Changing a minibinder against a Nocardioides jejuensis DUF4375 protein

The target, a DUF4375 domain-containing protein: MTCLDDQMRVVAALSMTAVLSVTACSGSGKSQQTPSDSTPTAASIDSVTPMPTDDAWDLYERLGDGDRSALSTRQQAVFAICDLRQEVNSGGFDSYFRSWGGDTAQVALVALPEALGDSWAALLQEAMRTLGPQYPADADARSDLLEDRDVIAELNELDSRLYELEEATDADDRVNAYLAAAP

The starting binder, 71 residues long: MSARPPKLFRGFRWVEVDAEVDGDDVTIRFADGTTIEAVITQRFEKERFTAYRVRYEDEGMLLIIPLDYRR

Backbone model:
């Protein structure tokens, strides 16, 4: 128990990287049997065009842990929102800020008013401000601030407010609509 | 008043589940009849629901149980 919890806390910074690596295996590789299904999975399909069966989470599972620079601006915004939602729902803002998922917080912040609404954006901004007036781009810098600031109780309250937003918002449908409305 | 069942965020998806909380343990039953026994690591009591951060093996998940859900 304690050993595993300690490993998860320390490894949460490193595991977030490793977990992202594991989840970045060719996206739906498991759900897509390699042999007889010729369904295109990625490389030759234009990432800016809608894929008939892929929603935001399907796309994120396949491509989210790889190099995002070839994605459209809107796809990158969707992935930043997925980083936020996945990490806060599984481990809270503490985990989000310590991980590589927190590297895209500014991208999520810009996109959230249109994608999920002003309440989501305001909450993320509040959470980012617990790290001080300037949000550090580097996960190690954010982790250092979290150790020095002892803001865990404040972040737990913000987690509970995000869970209220998750319960009140059909976020999956809205993010999918945002993705489909790509300019 | 919500008619929604408990829901679990797992594998990048919200899924409807049944859930039975017993102290710091929760049995989560999926639509296919399978169950997992998870540990509650944090709870967040809100006006209309309780949110539970839970762990099954090394997997962290969020479970939402509406307060008006009957067992």
């Amino acid at each position: 128990m304690t050993c595993l919890d300690d490993q998860m806390r320390v490894v949460a910074a490193l595991s977030m990287t490793a977990v992202l690596s594991v989840t970045a295996c060719s996206g739906s590789g498991k759900s897509q049997q390699t042999p007889s299904d010729s369904t295109p999975t990625a490389a030759s399909i234009d990432s800016v065009t809608p894929m008939p069966t892929d929603d935001a989470w399907d796309l994120y599972e396949r491509l989210g842990d790889g190099d995002r620079s070839a994605l459209s601006t809107r796809q990158q915004a969707v992935f930043a929102i997925c980083d936020l939602r996945q990490e806060v729902n599984s481990g809270g803002f503490d985990s989000y800020f310590r991980s590589w998922g927190g590297d895209t917080a500014q991208v999520a912040l810009v996109a959230l008013p249109e994608a999920l609404g002003d309440s989501w954006a305001a909450l993320l901004q509040e959470a980012m401000r617990t790290l001080g007036p300037q949000y550090p781009a580097d996960a190690d810098a954010r982790s250092d601030l979290l150790e020095d600031r002892d803001v865990i109780a404040e972040l737990n309250e913000l987690d509970s407010r995000l869970y209220e937003l998750e319960e009140a918002t059909d976020a999956d449908d809205r993010v999918n609509a945002y993705l489909a409305a790509a300019p | 008043m919500s008619a929604r069942p408990p829901k679990l965020f797992r594998g990048f998806r919200w899924v409807e589940v049944d859930a039975e909380v017993d102290g710091d343990d929760v049995t989560i039953r999926f639509a296919d009849g399978t169950t997992i026994e998870a540990v509650i690591t944090q709870r967040f009591e809100k006006e209309r629901f309780t949110a539970y951060r839970v762990r099954y093996e090394d997997e962290g998940m969020l479970l939402i149980i509406p307060l008006d859900y009957r067992r």

The site is mostly helical. The target offers aromatic surfaces at Trp57 and Tyr163, a polar patch around Asn89, and acidic residues including Asp55, Asp58, Asp159, Glu164, Glu166 and Glu167. All structures and outcomes here are computed, not measured. Each step changes the binder's running best and is compared with it.

Q: What is the predicted verdict on F49Y: tighter, looser or the same?

A: Much looser, so it is discarded. Binder Phe49, on strand 5, lies against target Glu164 and Glu167, while tyrosine keeps only Glu167. The added hydroxyl may be awkward here, though one lost contact hardly explains so large a drop.

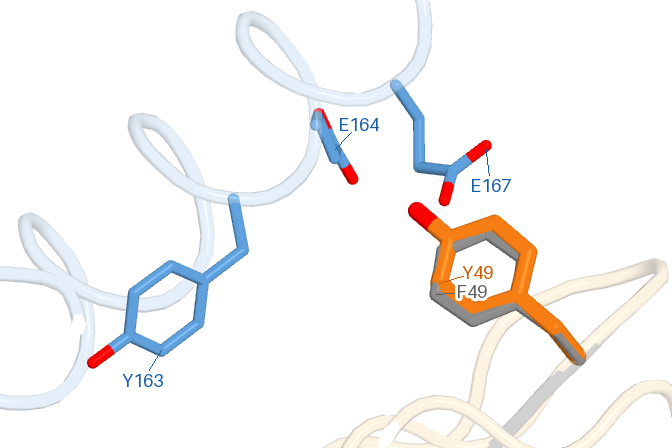
F49Y, with the old binder laid onto the new pose, shows the old side chain in gray, the new in orange, and target Tyr163, Glu164 and Glu167 in blue. The close-ups each come from a single predicted structure, whose polar contacts are dashed; the text follows the consensus of the predictions, so the two can differ.

Q: Is F44E neutral for predicted binding?

A: No, it is highly detrimental and is dropped. Binder Phe44, on strand 4, covers target Asn156, Asp159, Ser160 and Tyr163. With glutamate, the binder cannot be placed reliably, probably because a negative charge replaces a broad ring beside target Asp159.

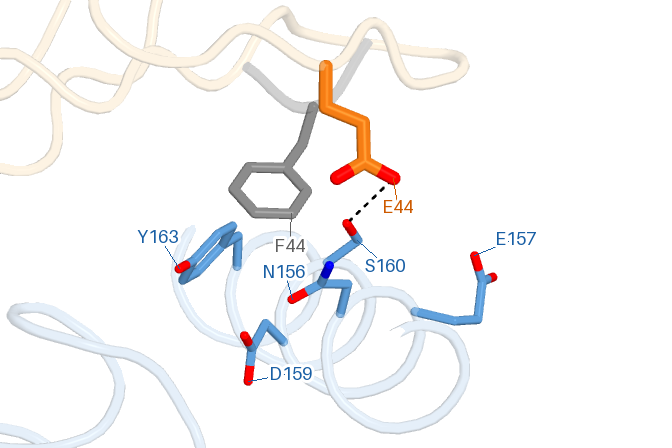
F44E is shown with target Asn156, Asp159, Ser160 and Tyr163.

Q: Does R55G leave the modelled affinity intact?

A: Yes, roughly, and the running best stands. The pose shifts, but neither arginine nor glycine at this strand 5 position touches the target consistently.

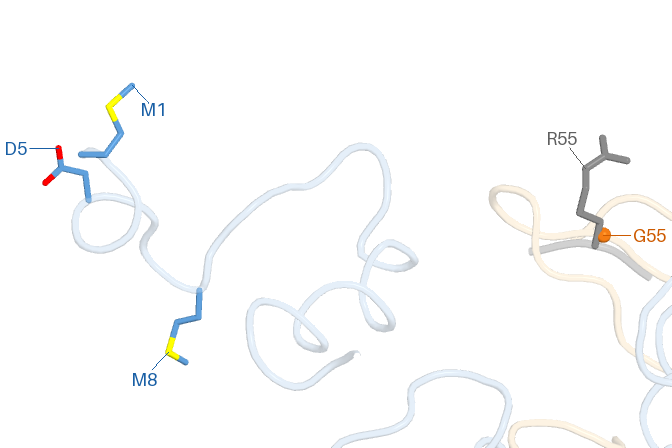
R55G is shown with target Met1, Asp5 and Met8.

Q: Does M61T sacrifice predicted binding strength?

A: Yes, so binder Met61 stays on strand 6. Methionine only grazes target Asn89 and Ser90, whereas threonine hydrogen-bonds to the Ser90 backbone. The binder shifts and gains other contacts, but its Phe44 leaves target Asp159, and its Arg53 loses both the Asp159 salt bridge and packing against Ser90. Those losses may outweigh the gains.

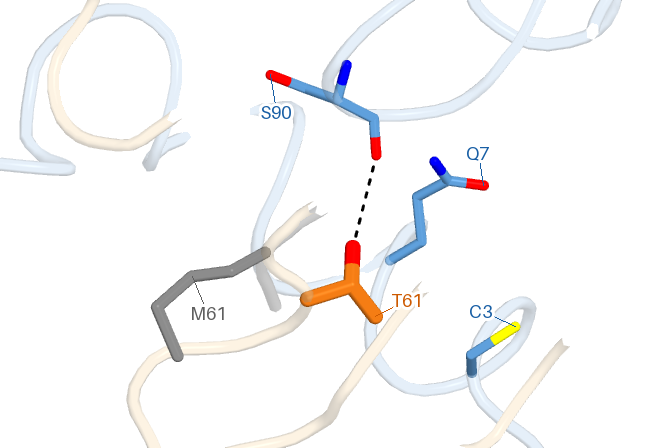
M61T is shown with target Cys3, Gln7 and Ser90, the old binder laid onto the new pose.

Q: How is computed binding affected by L62F?

A: Very negatively, and the change is dropped. Binder Leu62, on strand 6, rests against target Asn89 and Tyr163. Phenylalanine yields no dependable placement, suggesting that its ring is too bulky here.

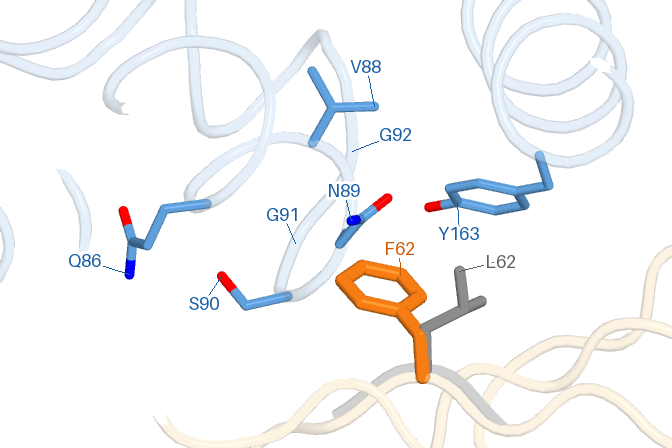
L62F is laid onto the earlier pose, with target Asn89, Ser90 and Tyr163.

Q: What does L62D do to predicted binding?

A: It weakens it, so leucine stays. Aspartate loses target Tyr163 and only brushes Asn89, and new contacts elsewhere in the shifted pose do not compensate. A short, charged side chain probably cannot replace leucine's nonpolar packing.

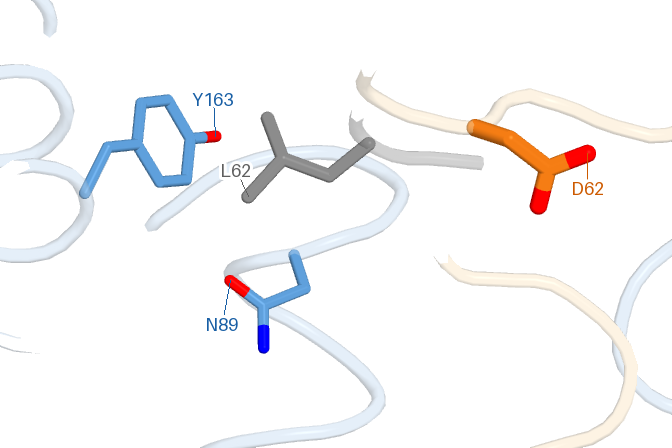
L62D is shown with target Asn89 and Tyr163.

Q: Is F9M predicted to bind tighter, looser or the same?

A: Looser, so binder Phe9 stays on strand 1. Both side chains touch target Trp57 and Asn89, so the contacts do not explain the loss. A rigid ring may fit better than a flexible chain.

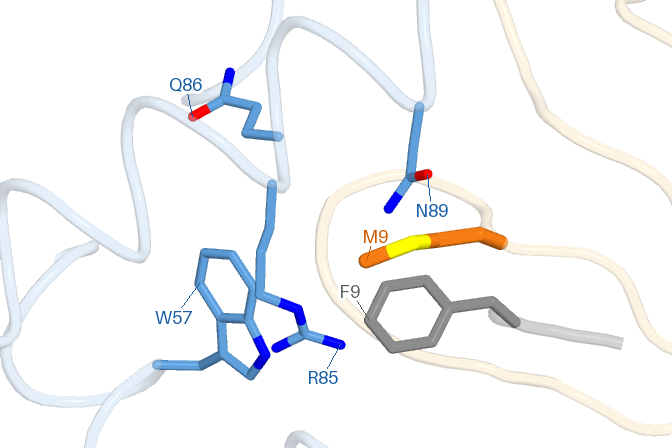
F9M is shown with target Trp57, Arg85, Gln86 and Asn89.

Q: Is F44L neutral as far as modelled binding goes?

A: No, it is very harmful and is discarded. Leucine keeps target Ser160 and Tyr163 but loses Asn156 and Asp159, and the binder moves. Being nonpolar seems insufficient without the ring's reach along this helix.

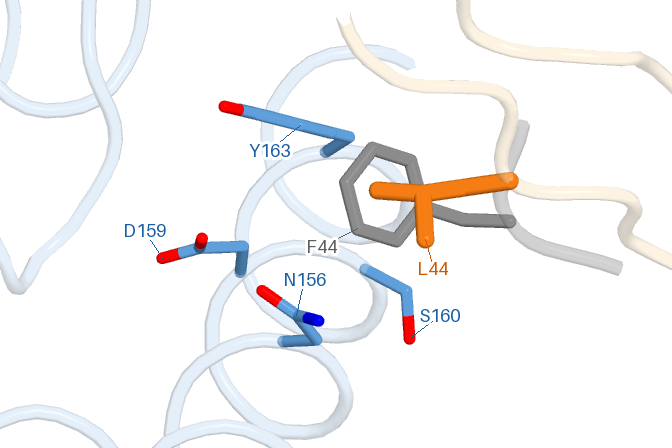
F44L is shown with target Asn156, Asp159, Ser160 and Tyr163.

Q: Does K46H leave the predicted affinity intact?

A: It actually increases it, and K46H enters the running best. In this binder loop, both residues touch target Ser160 and Glu164 and hydrogen-bond to Ser160. Histidine gives up lysine's salt bridge to Glu164 and adds a hydrogen bond to the Ser160 backbone. A compact ring anchored this way may be worth more than a flexible charge pair.

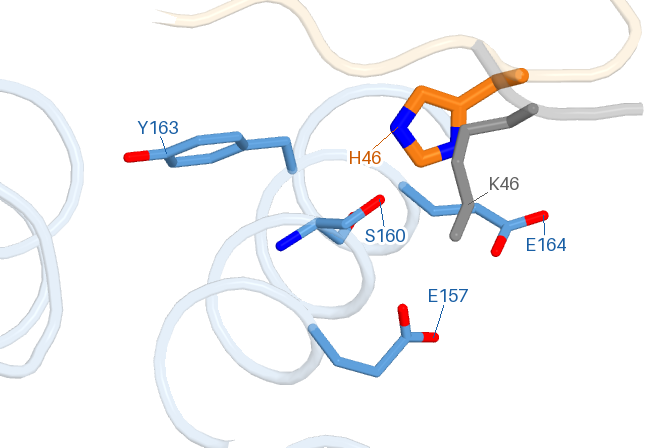
K46H is shown with target Ser160, Tyr163 and Glu164.

Q: Does F12A sacrifice computed binding strength?

A: No, strength improves, and F12A joins K46H. Binder Phe12, in a loop, contacts target Trp57, Tyr60, Glu61 and Gln86, while alanine keeps only Trp57 and Tyr60. However, binder Phe9 now reaches target Arg85, and binder Trp14 gains hydrogen bonds to target Glu166 and, through its backbone, Asp172. Less bulk may let these neighbours settle.

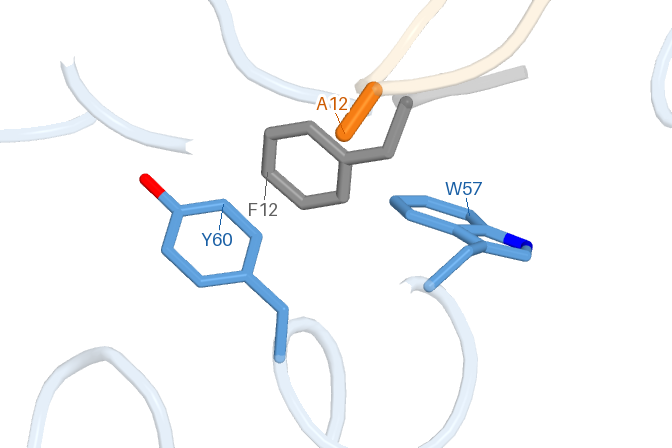
F12A is shown with target Trp57 and Tyr60, the old binder laid onto the new pose.

Q: How is predicted binding affected by L62Y?

A: Very negatively, so leucine remains. Its fit against target Asn89 and Tyr163 gives way to an uncertain pose, as with phenylalanine. This again suggests too little room for a ring.

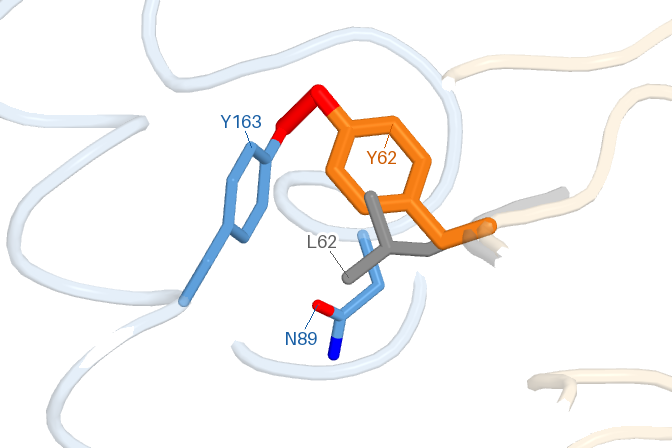
L62Y is shown with target Asn89 and Tyr163.

Q: What does R10T+F49M do to modelled binding?

A: Nothing notable, and neither change is kept. Binder loop position 10 makes no lasting contact either way. Methionine keeps target Glu167 but loses Glu164, while binder Phe9 and Gly11 pick up target Gln86. The effects of the two changes cannot be separated.

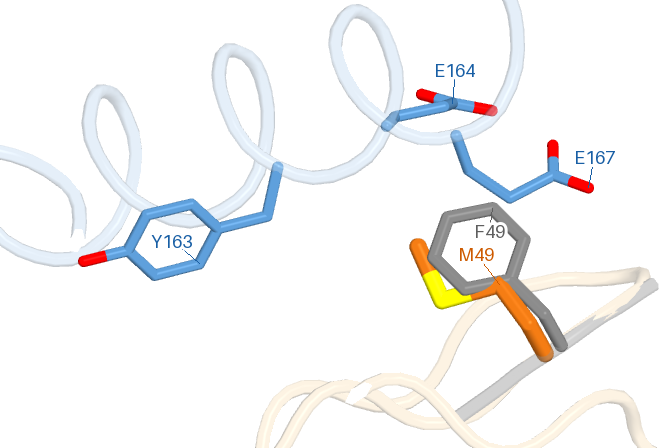
F49M is shown with target Tyr163, Glu164 and Glu167.

Q: What is the computed verdict on F44Y: tighter, looser or the same?

A: About the same, so phenylalanine stays. Tyrosine still covers target Asp159, Ser160 and Tyr163 and adds a hydrogen bond to Asn156, while binder Arg53 trades its hydrogen bond to target Tyr163 for packing. The shared aromatic ring appears to be what matters.

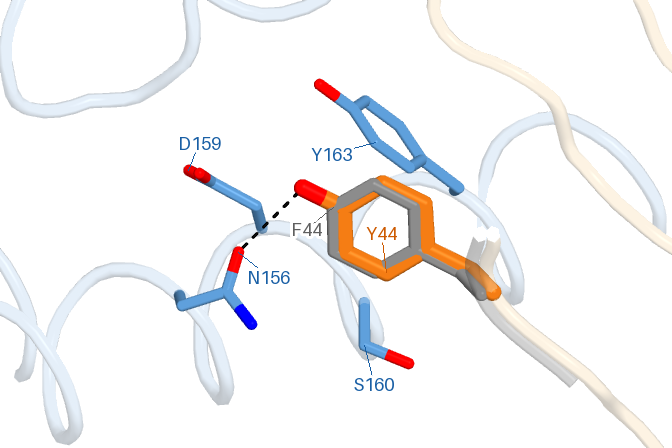
F44Y is shown with target Asn156, Asp159, Ser160 and Tyr163.

Q: Is A12S+F30L neutral for predicted binding?

A: No, it is beneficial, and both changes are carried forward. Serine keeps target Trp57 but loses Tyr60. Target Gln86 gains packing from binder Phe9 and a hydrogen bond from the binder's Gly11 backbone. Binder position 30, on strand 3, has no consistent target contact before or after, though it could act through the fold. Neither change can be credited alone.

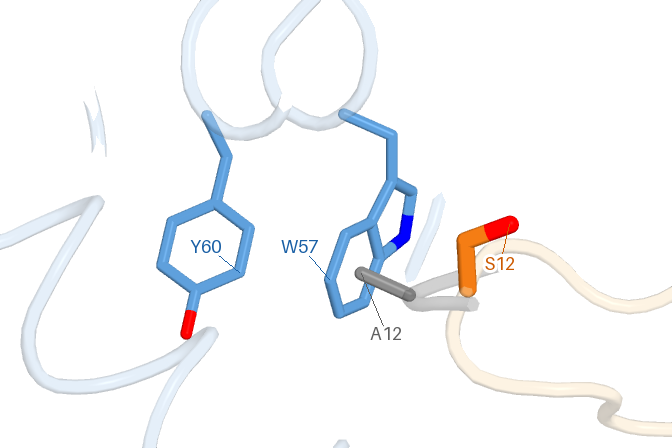
A12S is shown with target Trp57 and Tyr60.

Q: Does W14Y leave the expected affinity intact?

A: Yes, and the running best keeps Trp14. Either loop residue lies against target Glu166, hydrogen-bonds to it, and bonds through its backbone to target Asp172. Both offer a ring with a hydrogen-bond donor, which may be all this position needs.

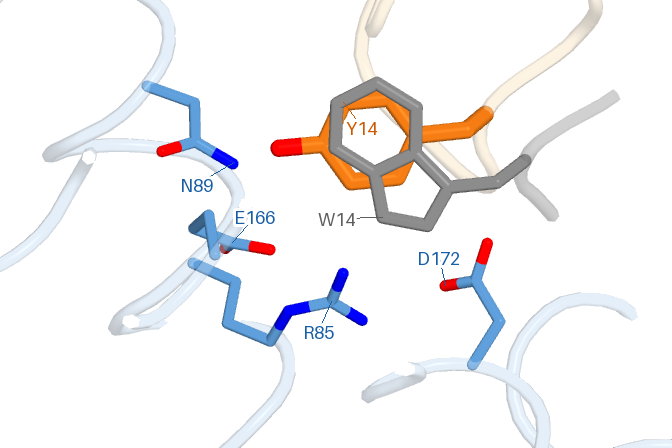
W14Y is shown with target Arg85, Asn89, Glu166 and Asp172.

Q: Does A51G sacrifice predicted binding strength?

A: No, strength is about preserved, though the change is not kept. Glycine removes strand 5's small methyl contact with target Tyr163, while binder Arg48 gains a salt bridge to target Glu167. The two effects may cancel, or both may be minor.

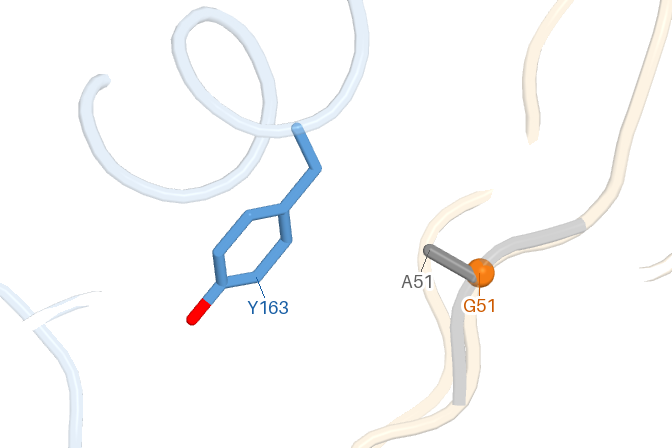
A51G is shown with target Tyr163.

Q: How is modelled binding affected by F49Y on the present running best?

A: It isn't, really, and Phe49 stays. Tyrosine again keeps target Glu167 and loses Glu164, but the pose shifts, and binder His46 reaches target Tyr163 and hydrogen-bonds to Glu167. That may cushion a change that is costly in the starting design: an outcome can depend on the surrounding sequence.

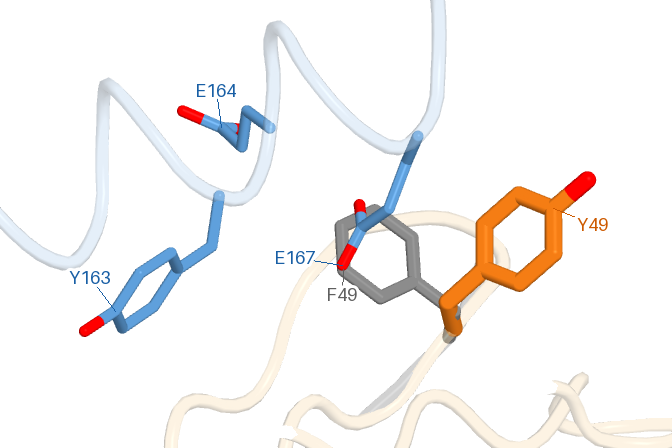
F49Y is shown with target Tyr163, Glu164 and Glu167.

The overall best carries F12S+F30L+K46H. It is predicted to be far better than the start, with a confidently modelled interface.

Its sequence: MSARPPKLFRGSRWVEVDAEVDGDDVTIRLADGTTIEAVITQRFEHERFTAYRVRYEDEGMLLIIPLDYRR

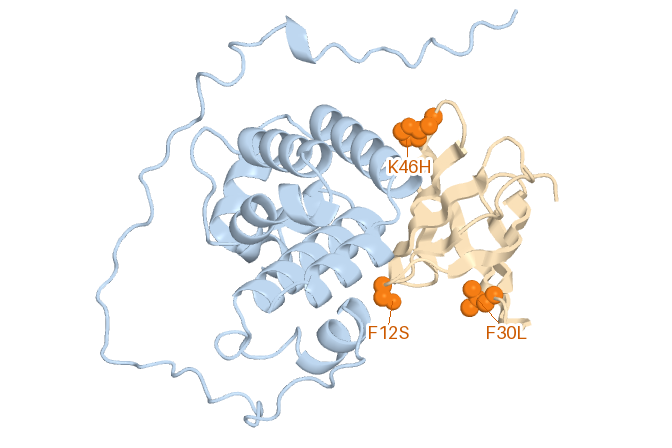
The final complex shows the target in pale blue, the binder in pale orange, and the side chains of F12S+F30L+K46H as orange spheres.

For this target, the predictions favor close packing around its Tyr163. Binder position 44 wants an aromatic ring, phenylalanine or tyrosine, and position 62 does best with a medium-sized nonpolar leucine. Histidine at binder position 46, bonded to target Ser160, is preferred to lysine. Near target Trp57, the predictions favor phenylalanine at binder position 9 and a small residue at 12. Binder position 14 accepts tryptophan or tyrosine against target Glu166. Binder Arg13 pairs with target Asp55 and Asp58, and binder Arg53 with target Asp159, although no step tests either arginine directly.

On the binder, the predictions argue against glutamate or leucine at 44, rings or aspartate at 62, methionine at 9 and threonine at 61. Phenylalanine is the safer choice at 49, where tyrosine ranges from neutral to very costly.